Engineer: One asparagine in a target loop hydrogen-bonds to the backbones of two glycines in the starting nanobody. The target is a ParE-like toxin domain-containing protein of a type II toxin-antitoxin system from Bacillota.

Target: MYELVVLNSAAKQLSKFDKPVRNKIIAVLGEIAANPFIGDRLKGDLATLYSYHLKAAGVEYRIAYQIKEQEVVVIVM

Starting nanobody: EVQLVESGGGLVQPGGSLTLSCAASGFTLSDYSNAWYRQAPGKKRELVAGITLRGKIGYMDSVKGRFTISRDNAKNSVYLQMNSLRAEDTAVYYCATLRVTSTSRLEVWGQGTLVTVSS

Backbone model:
Amino acid sequence: MYELVVLNSAAKQLSKFDKPVRNKIIAVLGEIAANPFIGDRLKGDLATLYSYHLKAAGVEYRIAYQIKEQEVVVIVM
Amino acid sequence: EVQLVESGGGLVQPGGSLTLSCAASGFTLSDYSNAWYRQAPGKKRELVAGITLRGKIGYMDSVKGRFTISRDNAKNSVYLQMNSLRAEDTAVYYCATLRVTSTSRLEVWGQGTLVTVSS
């Protein structure tokens, strides 16, 4: 199981979402921490980055993250 | 009496196949995330494959296309089908059941089953 690390900029984004959207994003972050390989690996020089797609309230969202040893570092939402 | 028991490890030649099994008792596997980890001598334990609580499946890159994780809810078991085995797949394989919520955390590990890939 991986530790979840949310960078300050991602945490600010998270705080701005309406509660139903925020709660769904938090649940997806839990899924990524359980198995970070469920996201799509980016190619090229970004090979350490992953992107996970979700839909909430009719809107498409993407979570960008890195896997570093025992941590999932959340960068952008 | 919450328990995970792995089986199916053994000695196999490169290019061969094995099926690992993990039977759960004392709880229902499908209520949790399930995963296979492995640890080679002198290395840290690494996630190989998993099924998340929502049913998403993910594999580490080096095993994609060769390994398949599956779950049989009627048998309360999770499996790892390993094909096209390589020497670098040699490790002790662990079954794990994990759930992290805002209010609870469950972490159950099996004792491991050894897989040796050698010519």

What surrounds that asparagine?

Analyst: Numbering each chain sequentially, without an antibody scheme, it is target Asn35, held by binder Gly50 and Gly58 in CDR2. That CDR also meets target Glu31 and Ile38, the framework covers target Phe37, and CDR3 rests on target Met1. All structures and binding effects here are computed, and only experiments could confirm them.

Engineer: What does p.Leu53Tyr + p.Arg54Lys + p.Ile57Asp do to the binder?

Analyst: This mutant is computed to be unfavorable against the baseline, meaning the best design so far. Binder Leu53 and Arg54 originally bond to target Glu31 through their backbones, while Ile57 grazes target Ile38. The mutant has no reliable pose, so the cause is unclear.

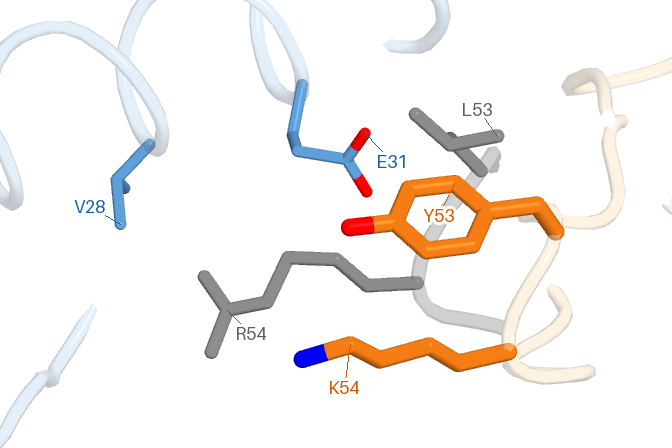
Edits p.Leu53Tyr + p.Arg54Lys overlaid on the earlier pose near target Val28 and Glu31, with old side chains gray, new ones orange and target residues blue. These views use one predicted model apiece and draw its polar contacts as dashes; the discussion ignores those that don't recur across predictions.

Engineer: And p.Leu98Tyr, in CDR3?

Analyst: It is computed to be favorable and becomes the baseline. Leucine lies against target Met1 alone. Tyrosine keeps that contact, reaches target Ala34 and hydrogen-bonds to its backbone. The ring probably preserves nonpolar packing while carrying a hydroxyl to a polar partner that leucine cannot use.

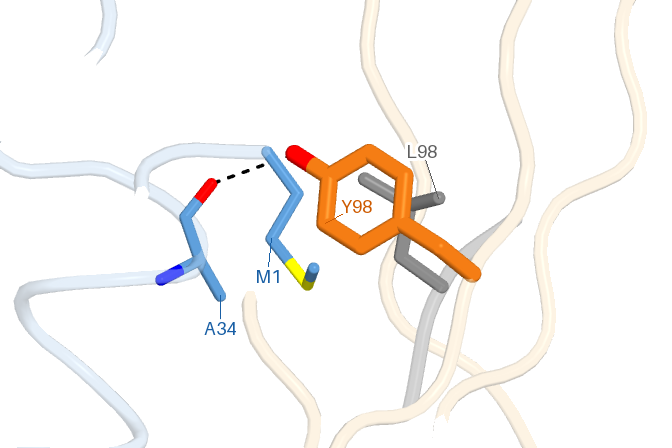
Edit p.Leu98Tyr beside target Met1 and Ala34.

Engineer: What about p.Leu29Val + p.Arg54Leu + p.Tyr98Leu?

Analyst: The combination is computed to be unfavorable. Binder position 29, in CDR1, has no lasting contact either way, and position 54 keeps its hold on target Glu31. Leu98 gives up the packing and bond to target Ala34, the likeliest cost.

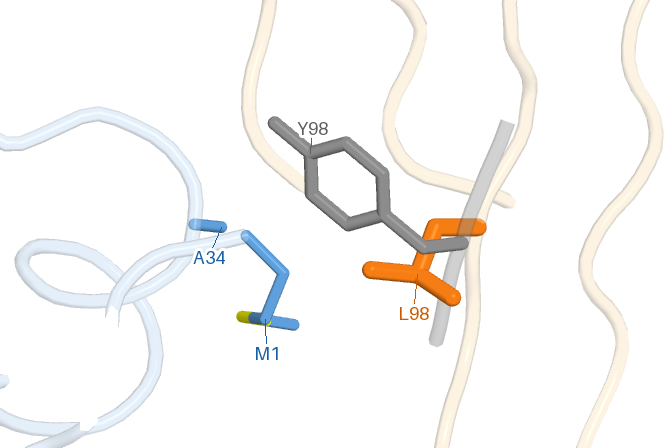
Edit p.Tyr98Leu beside target Met1 and Ala34.

Engineer: How does p.Ser33Thr + p.Gly50Ile + p.Tyr98Ile fare?

Analyst: It is computed to be strongly unfavorable, with no dependable pose. Binder Ser33, in CDR1, only brushes target Ala34. Isoleucine may crowd target Asn35 at position 50, and it lacks the hydroxyl at 98, but these effects cannot be separated.

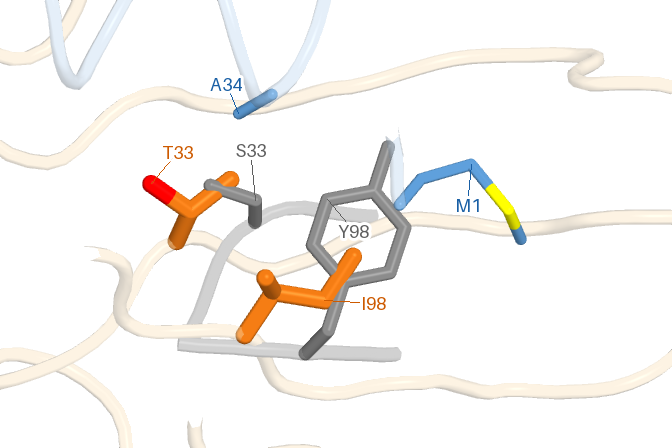
Edits p.Ser33Thr + p.Tyr98Ile near target Met1 and Ala34.

Engineer: And p.Gly58Asn alone?

Analyst: That edit is computed to be highly unfavorable. Binder Gly58 bonds through its backbone to target Asn35, and the mutant cannot be placed confidently. The close approach may leave no room for a side chain, or require a backbone shape that suits glycine.

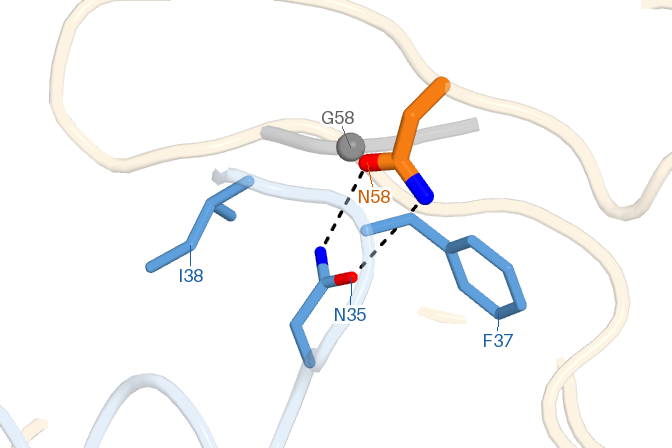
Edit p.Gly58Asn near target Asn35, Phe37 and Ile38.

Engineer: What comes of p.Arg54Leu + p.Lys56Leu?

Analyst: This CDR2 pair is computed to be favorable and joins Tyr98 in the baseline. Binder Leu54 retains the packing and backbone bond to target Glu31, so neither requires arginine. Leu56 touches target Ile38, as lysine does, and adds target Tyr52. Leucine plausibly suits that hydrophobic patch better, though neither edit is isolated.

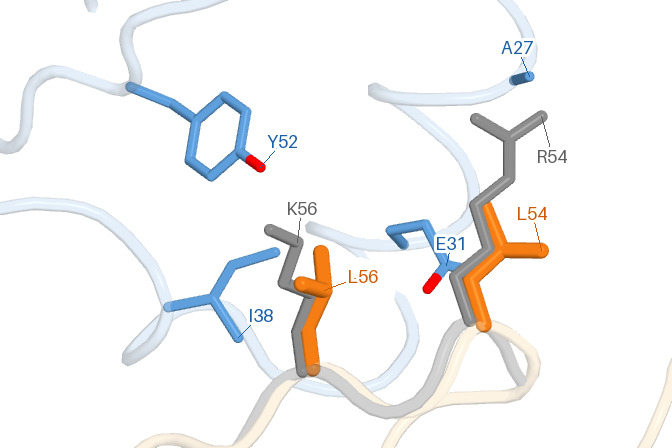
Edits p.Arg54Leu + p.Lys56Leu with target Ala27, Glu31, Ile38 and Tyr52.

Engineer: What about p.Gly58His + p.Tyr98Met + p.Val100Tyr?

Analyst: It is computed to be strongly unfavorable, leaving the pose uncertain. The original residues contact target Asn35, Ala34 and Met1. Losing binder Gly58 could suffice, given the asparagine result, but the CDR3 edits may contribute.

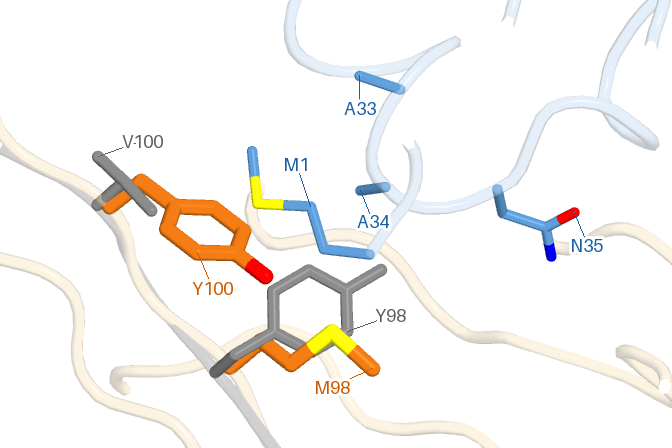
Edits p.Tyr98Met + p.Val100Tyr overlaid on the earlier pose near target Met1, Ala34 and Asn35.

Engineer: And p.Ser33Phe + p.Gly50Leu + p.Tyr98Ile?

Analyst: This set is computed to be very unfavorable. No trustworthy pose emerges. Bulk replaces two small binder residues beside target Ala34 and Asn35, so crowding is plausible, alongside removal of the Tyr98 hydroxyl.

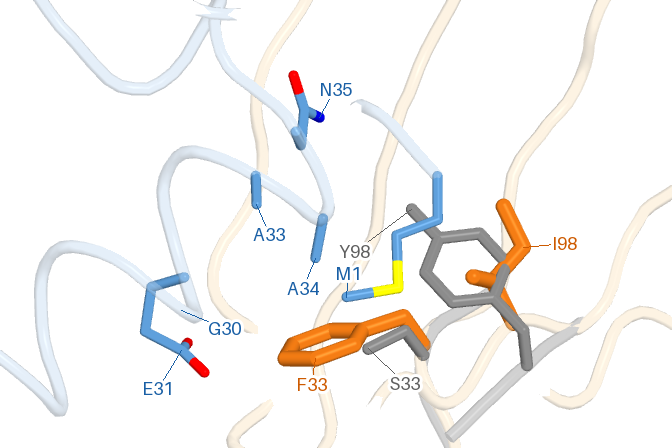
Edits p.Ser33Phe + p.Tyr98Ile overlaid on the earlier pose near target Met1, Glu31, Ala34 and Asn35.

Engineer: How about p.Leu54Val + p.Tyr59Gly?

Analyst: The pair is computed to be strongly unfavorable. Binder Val54 loses leucine's contacts with target Glu31, while position 59 still skims target Phe37. Binder Gly50 and Thr52 lose their bonds to target Asn35 and Glu31, although Ser33 gains one to that glutamate. Binder Tyr37 now leans on target Met1 and moves its hydrogen bond from that backbone to Ala34's. This suggests a shifted interface whose gains do not repay the CDR2 losses.

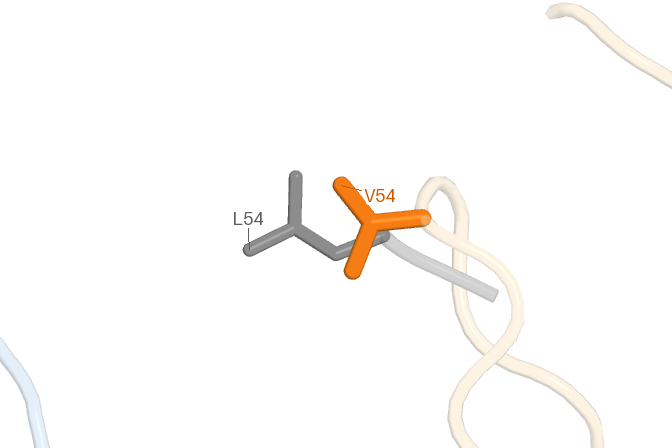
Edit p.Leu54Val, with the old binder overlaid on the new pose and no target residue near enough to draw.

Engineer: What does p.Val100Arg do?

Analyst: It is computed to be roughly neutral, so the baseline stays. Binder Val100 rests against target Met1, whereas arginine finds no steady partner. That valine contact seems dispensable.

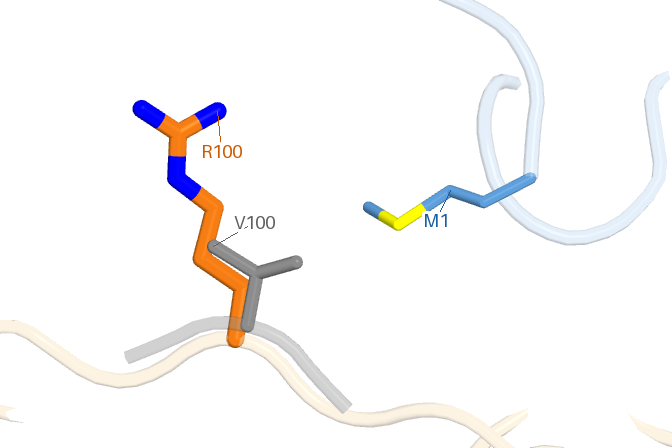
Edit p.Val100Arg near target Met1.

Engineer: And p.Gly50Ser + p.Tyr98Leu?

Analyst: Together they are computed to be highly unfavorable, without a reliable pose. The earlier mutant restoring Leu98 suffers less, hinting that even serine at binder position 50 disturbs the approach to target Asn35, though the backgrounds differ.

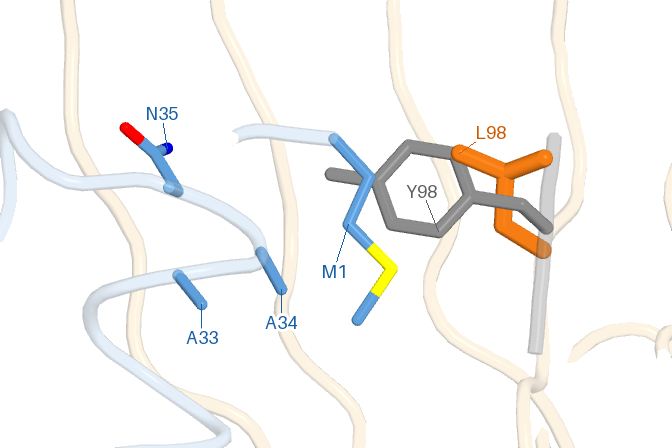
Edit p.Tyr98Leu near target Met1, Ala33, Ala34 and Asn35.

Engineer: What about p.Ser33Thr + p.Thr52Ser + p.Tyr98Glu?

Analyst: This mutant is computed to be strongly unfavorable, and its placement is unresolved. Binder Thr52 both touches and hydrogen-bonds to target Glu31. Serine drops its methyl group, while Glu98 brings charge to a position facing nonpolar target Met1 and Ala34. Either could hurt.

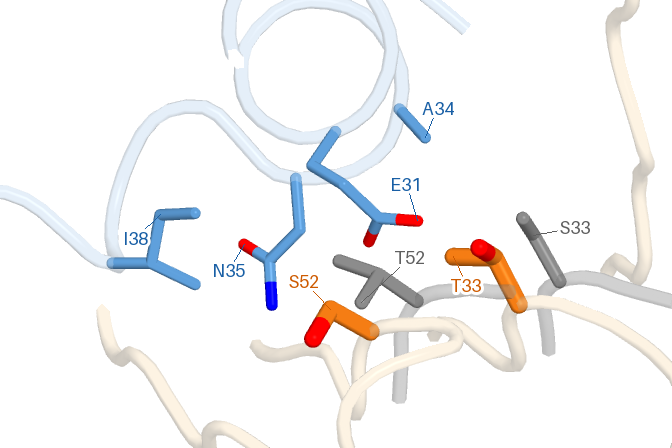
Edits p.Ser33Thr + p.Thr52Ser near target Glu31, Ala34, Asn35 and Ile38.

Engineer: And p.Ser33Gly + p.Thr52Ser + p.Val100Leu?

Analyst: It is computed to be very unfavorable, even with Tyr98 intact. The methyl of binder Thr52 may help orient its hydroxyl toward target Glu31. Without a credible pose, however, the edits beside target Ala34 and Met1 remain suspects too.

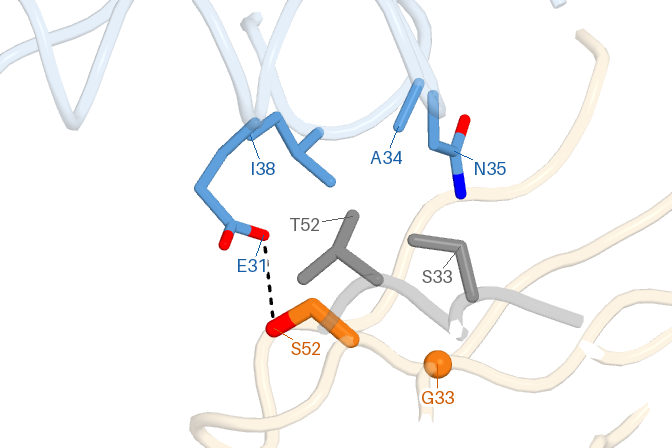
Edits p.Ser33Gly + p.Thr52Ser near target Glu31, Ala34, Asn35 and Ile38.

Engineer: How does p.Gly50Thr + p.Tyr98Leu compare?

Analyst: It is computed to be unfavorable by a wide margin, with no settled pose. Polar and nonpolar replacements of binder Gly50 fare alike, consistent with tight space at target Asn35, although each comes with the loss of Tyr98.

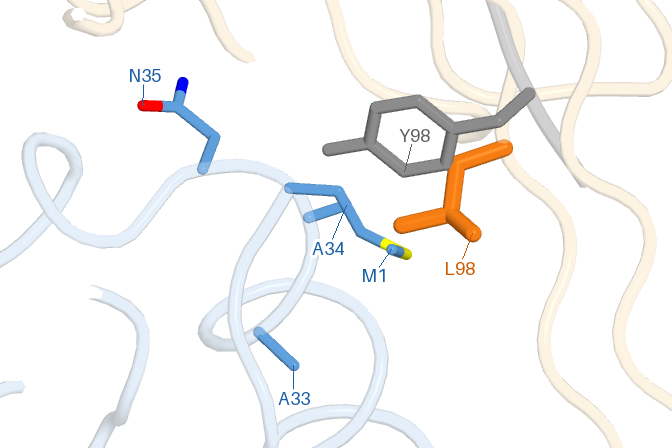
Edit p.Tyr98Leu with target Met1, Ala33, Ala34 and Asn35.

Engineer: What about p.Arg105Asn?

Analyst: The effect is computed to be about neutral, and the baseline stands. Binder Arg105, in CDR3, only grazes target Glu3, and asparagine makes no lasting contact, so there is apparently little to lose.

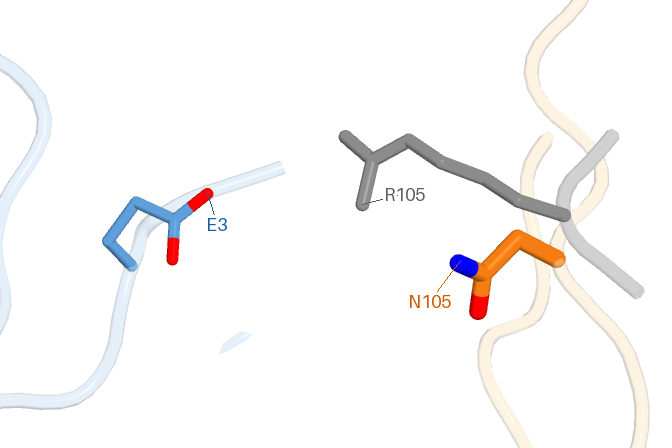
Edit p.Arg105Asn near target Glu3.

Engineer: And p.Leu54His + p.Leu56Tyr?

Analyst: That pair is computed to be strongly unfavorable. The binder's leucines lie against target Glu31, Ile38 and Tyr52. Rigid, more polar rings may fit poorly there, but no dependable pose shows how.

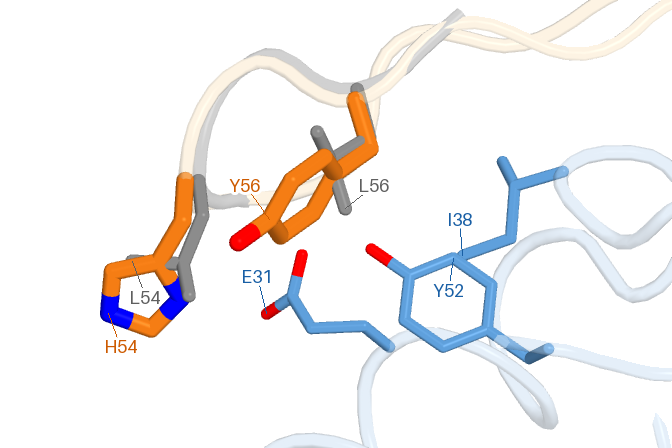
Edits p.Leu54His + p.Leu56Tyr near target Glu31, Ile38 and Tyr52.

Engineer: What happens with p.Thr52Lys + p.Leu56Asp + p.Tyr98Phe?

Analyst: The mutant is computed to be highly unfavorable and cannot be positioned reliably. Lysine may be too long to replace threonine at target Glu31, despite its complementary charge. Aspartate probably suits target Ile38 poorly, and phenylalanine lacks the hydroxyl for target Ala34.

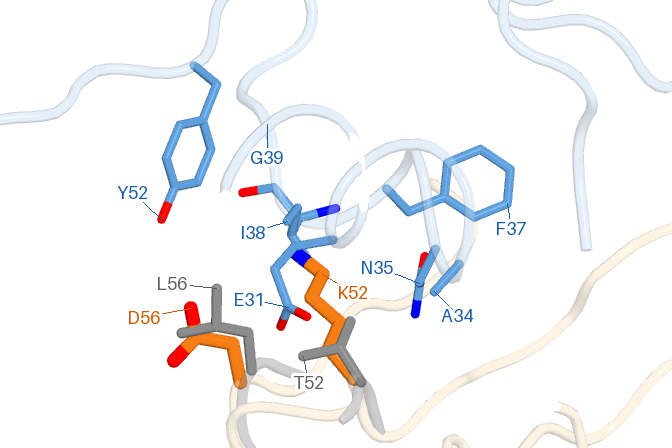
Edits p.Thr52Lys + p.Leu56Asp overlaid on the earlier pose near target Glu31, Asn35, Ile38 and Tyr52.

Engineer: And p.Thr52Tyr + p.Tyr59Asn + p.Tyr98Trp?

Analyst: These are computed to be very unfavorable, with an uncertain pose. Larger residues could disrupt the binder's bonds to target Glu31 and Ala34. Binder Tyr59 scarcely meets target Phe37 but might support the shape of CDR2.

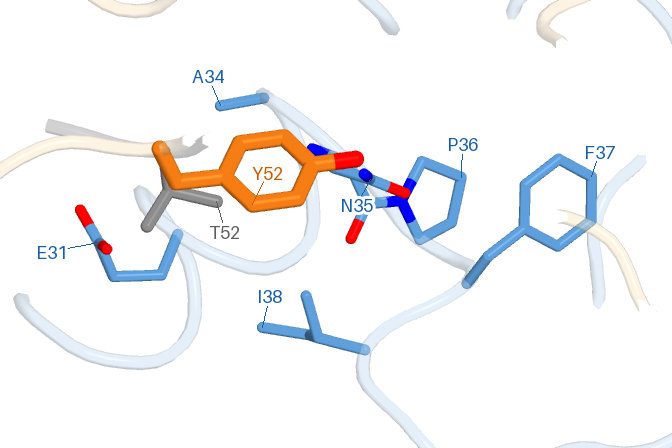
Edit p.Thr52Tyr overlaid on the earlier pose near target Glu31, Ala34, Asn35 and Ile38.

Engineer: What about p.Val100Arg + p.Arg105Asn + p.Leu106Phe?

Analyst: This CDR3 combination is computed to be favorable and becomes the baseline. Binder Arg100 keeps valine's contact with target Met1 and adds a salt bridge to target Glu3. Position 105 stops brushing Glu3, and 106 has no steady contact before or after. The first two edits are each neutral alone, so Asn105 or Phe106 may help Arg100 settle, but no single edit earns the credit.

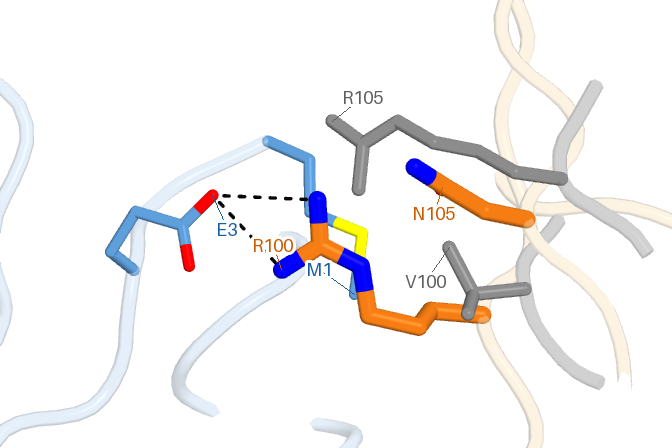
Edits p.Val100Arg + p.Arg105Asn near target Met1 and Glu3.

Engineer: Which design is best overall?

Analyst: The one carrying p.Arg54Leu + p.Lys56Leu + p.Leu98Tyr + p.Val100Arg + p.Arg105Asn + p.Leu106Phe. It is computed to be far more favorable than the start, with moderate confidence in its predicted interface.

Final nanobody: EVQLVESGGGLVQPGGSLTLSCAASGFTLSDYSNAWYRQAPGKKRELVAGITLLGLIGYMDSVKGRFTISRDNAKNSVYLQMNSLRAEDTAVYYCATYRRTSTSNFEVWGQGTLVTVSS

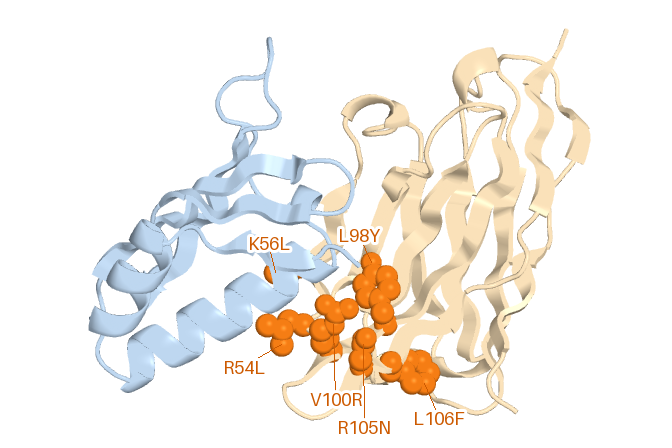
The final complex, with the target pale blue, the binder pale orange and side chains differing from the start as orange spheres.

Engineer: So what does this target want from a binder?

Analyst: In CDR2, the predictions favor glycines at 50 and 58 against target Asn35, threonine at 52 and leucine at 54 against target Glu31, and leucine at 56 on target Ile38. In CDR3, they favor tyrosine at 98, spanning target Met1 and the Ala34 backbone, and arginine at 100 reaching target Glu3 when accompanied by Asn105 and Phe106.

The unedited framework also carries the modelled interface. Binder Leu47 and Met60 cover target Phe37, binder Tyr37 bonds to the target's Met1 backbone, and binder Lys44 and Asp61 pair with target Glu69 and Arg41.

The predictions argue against adding a side chain at binder position 58 or giving up Tyr98. On the less direct evidence of combined edits, they also discourage replacing Ser33, Gly50, Thr52 or Tyr59, and putting an acid or a bulky ring at 56.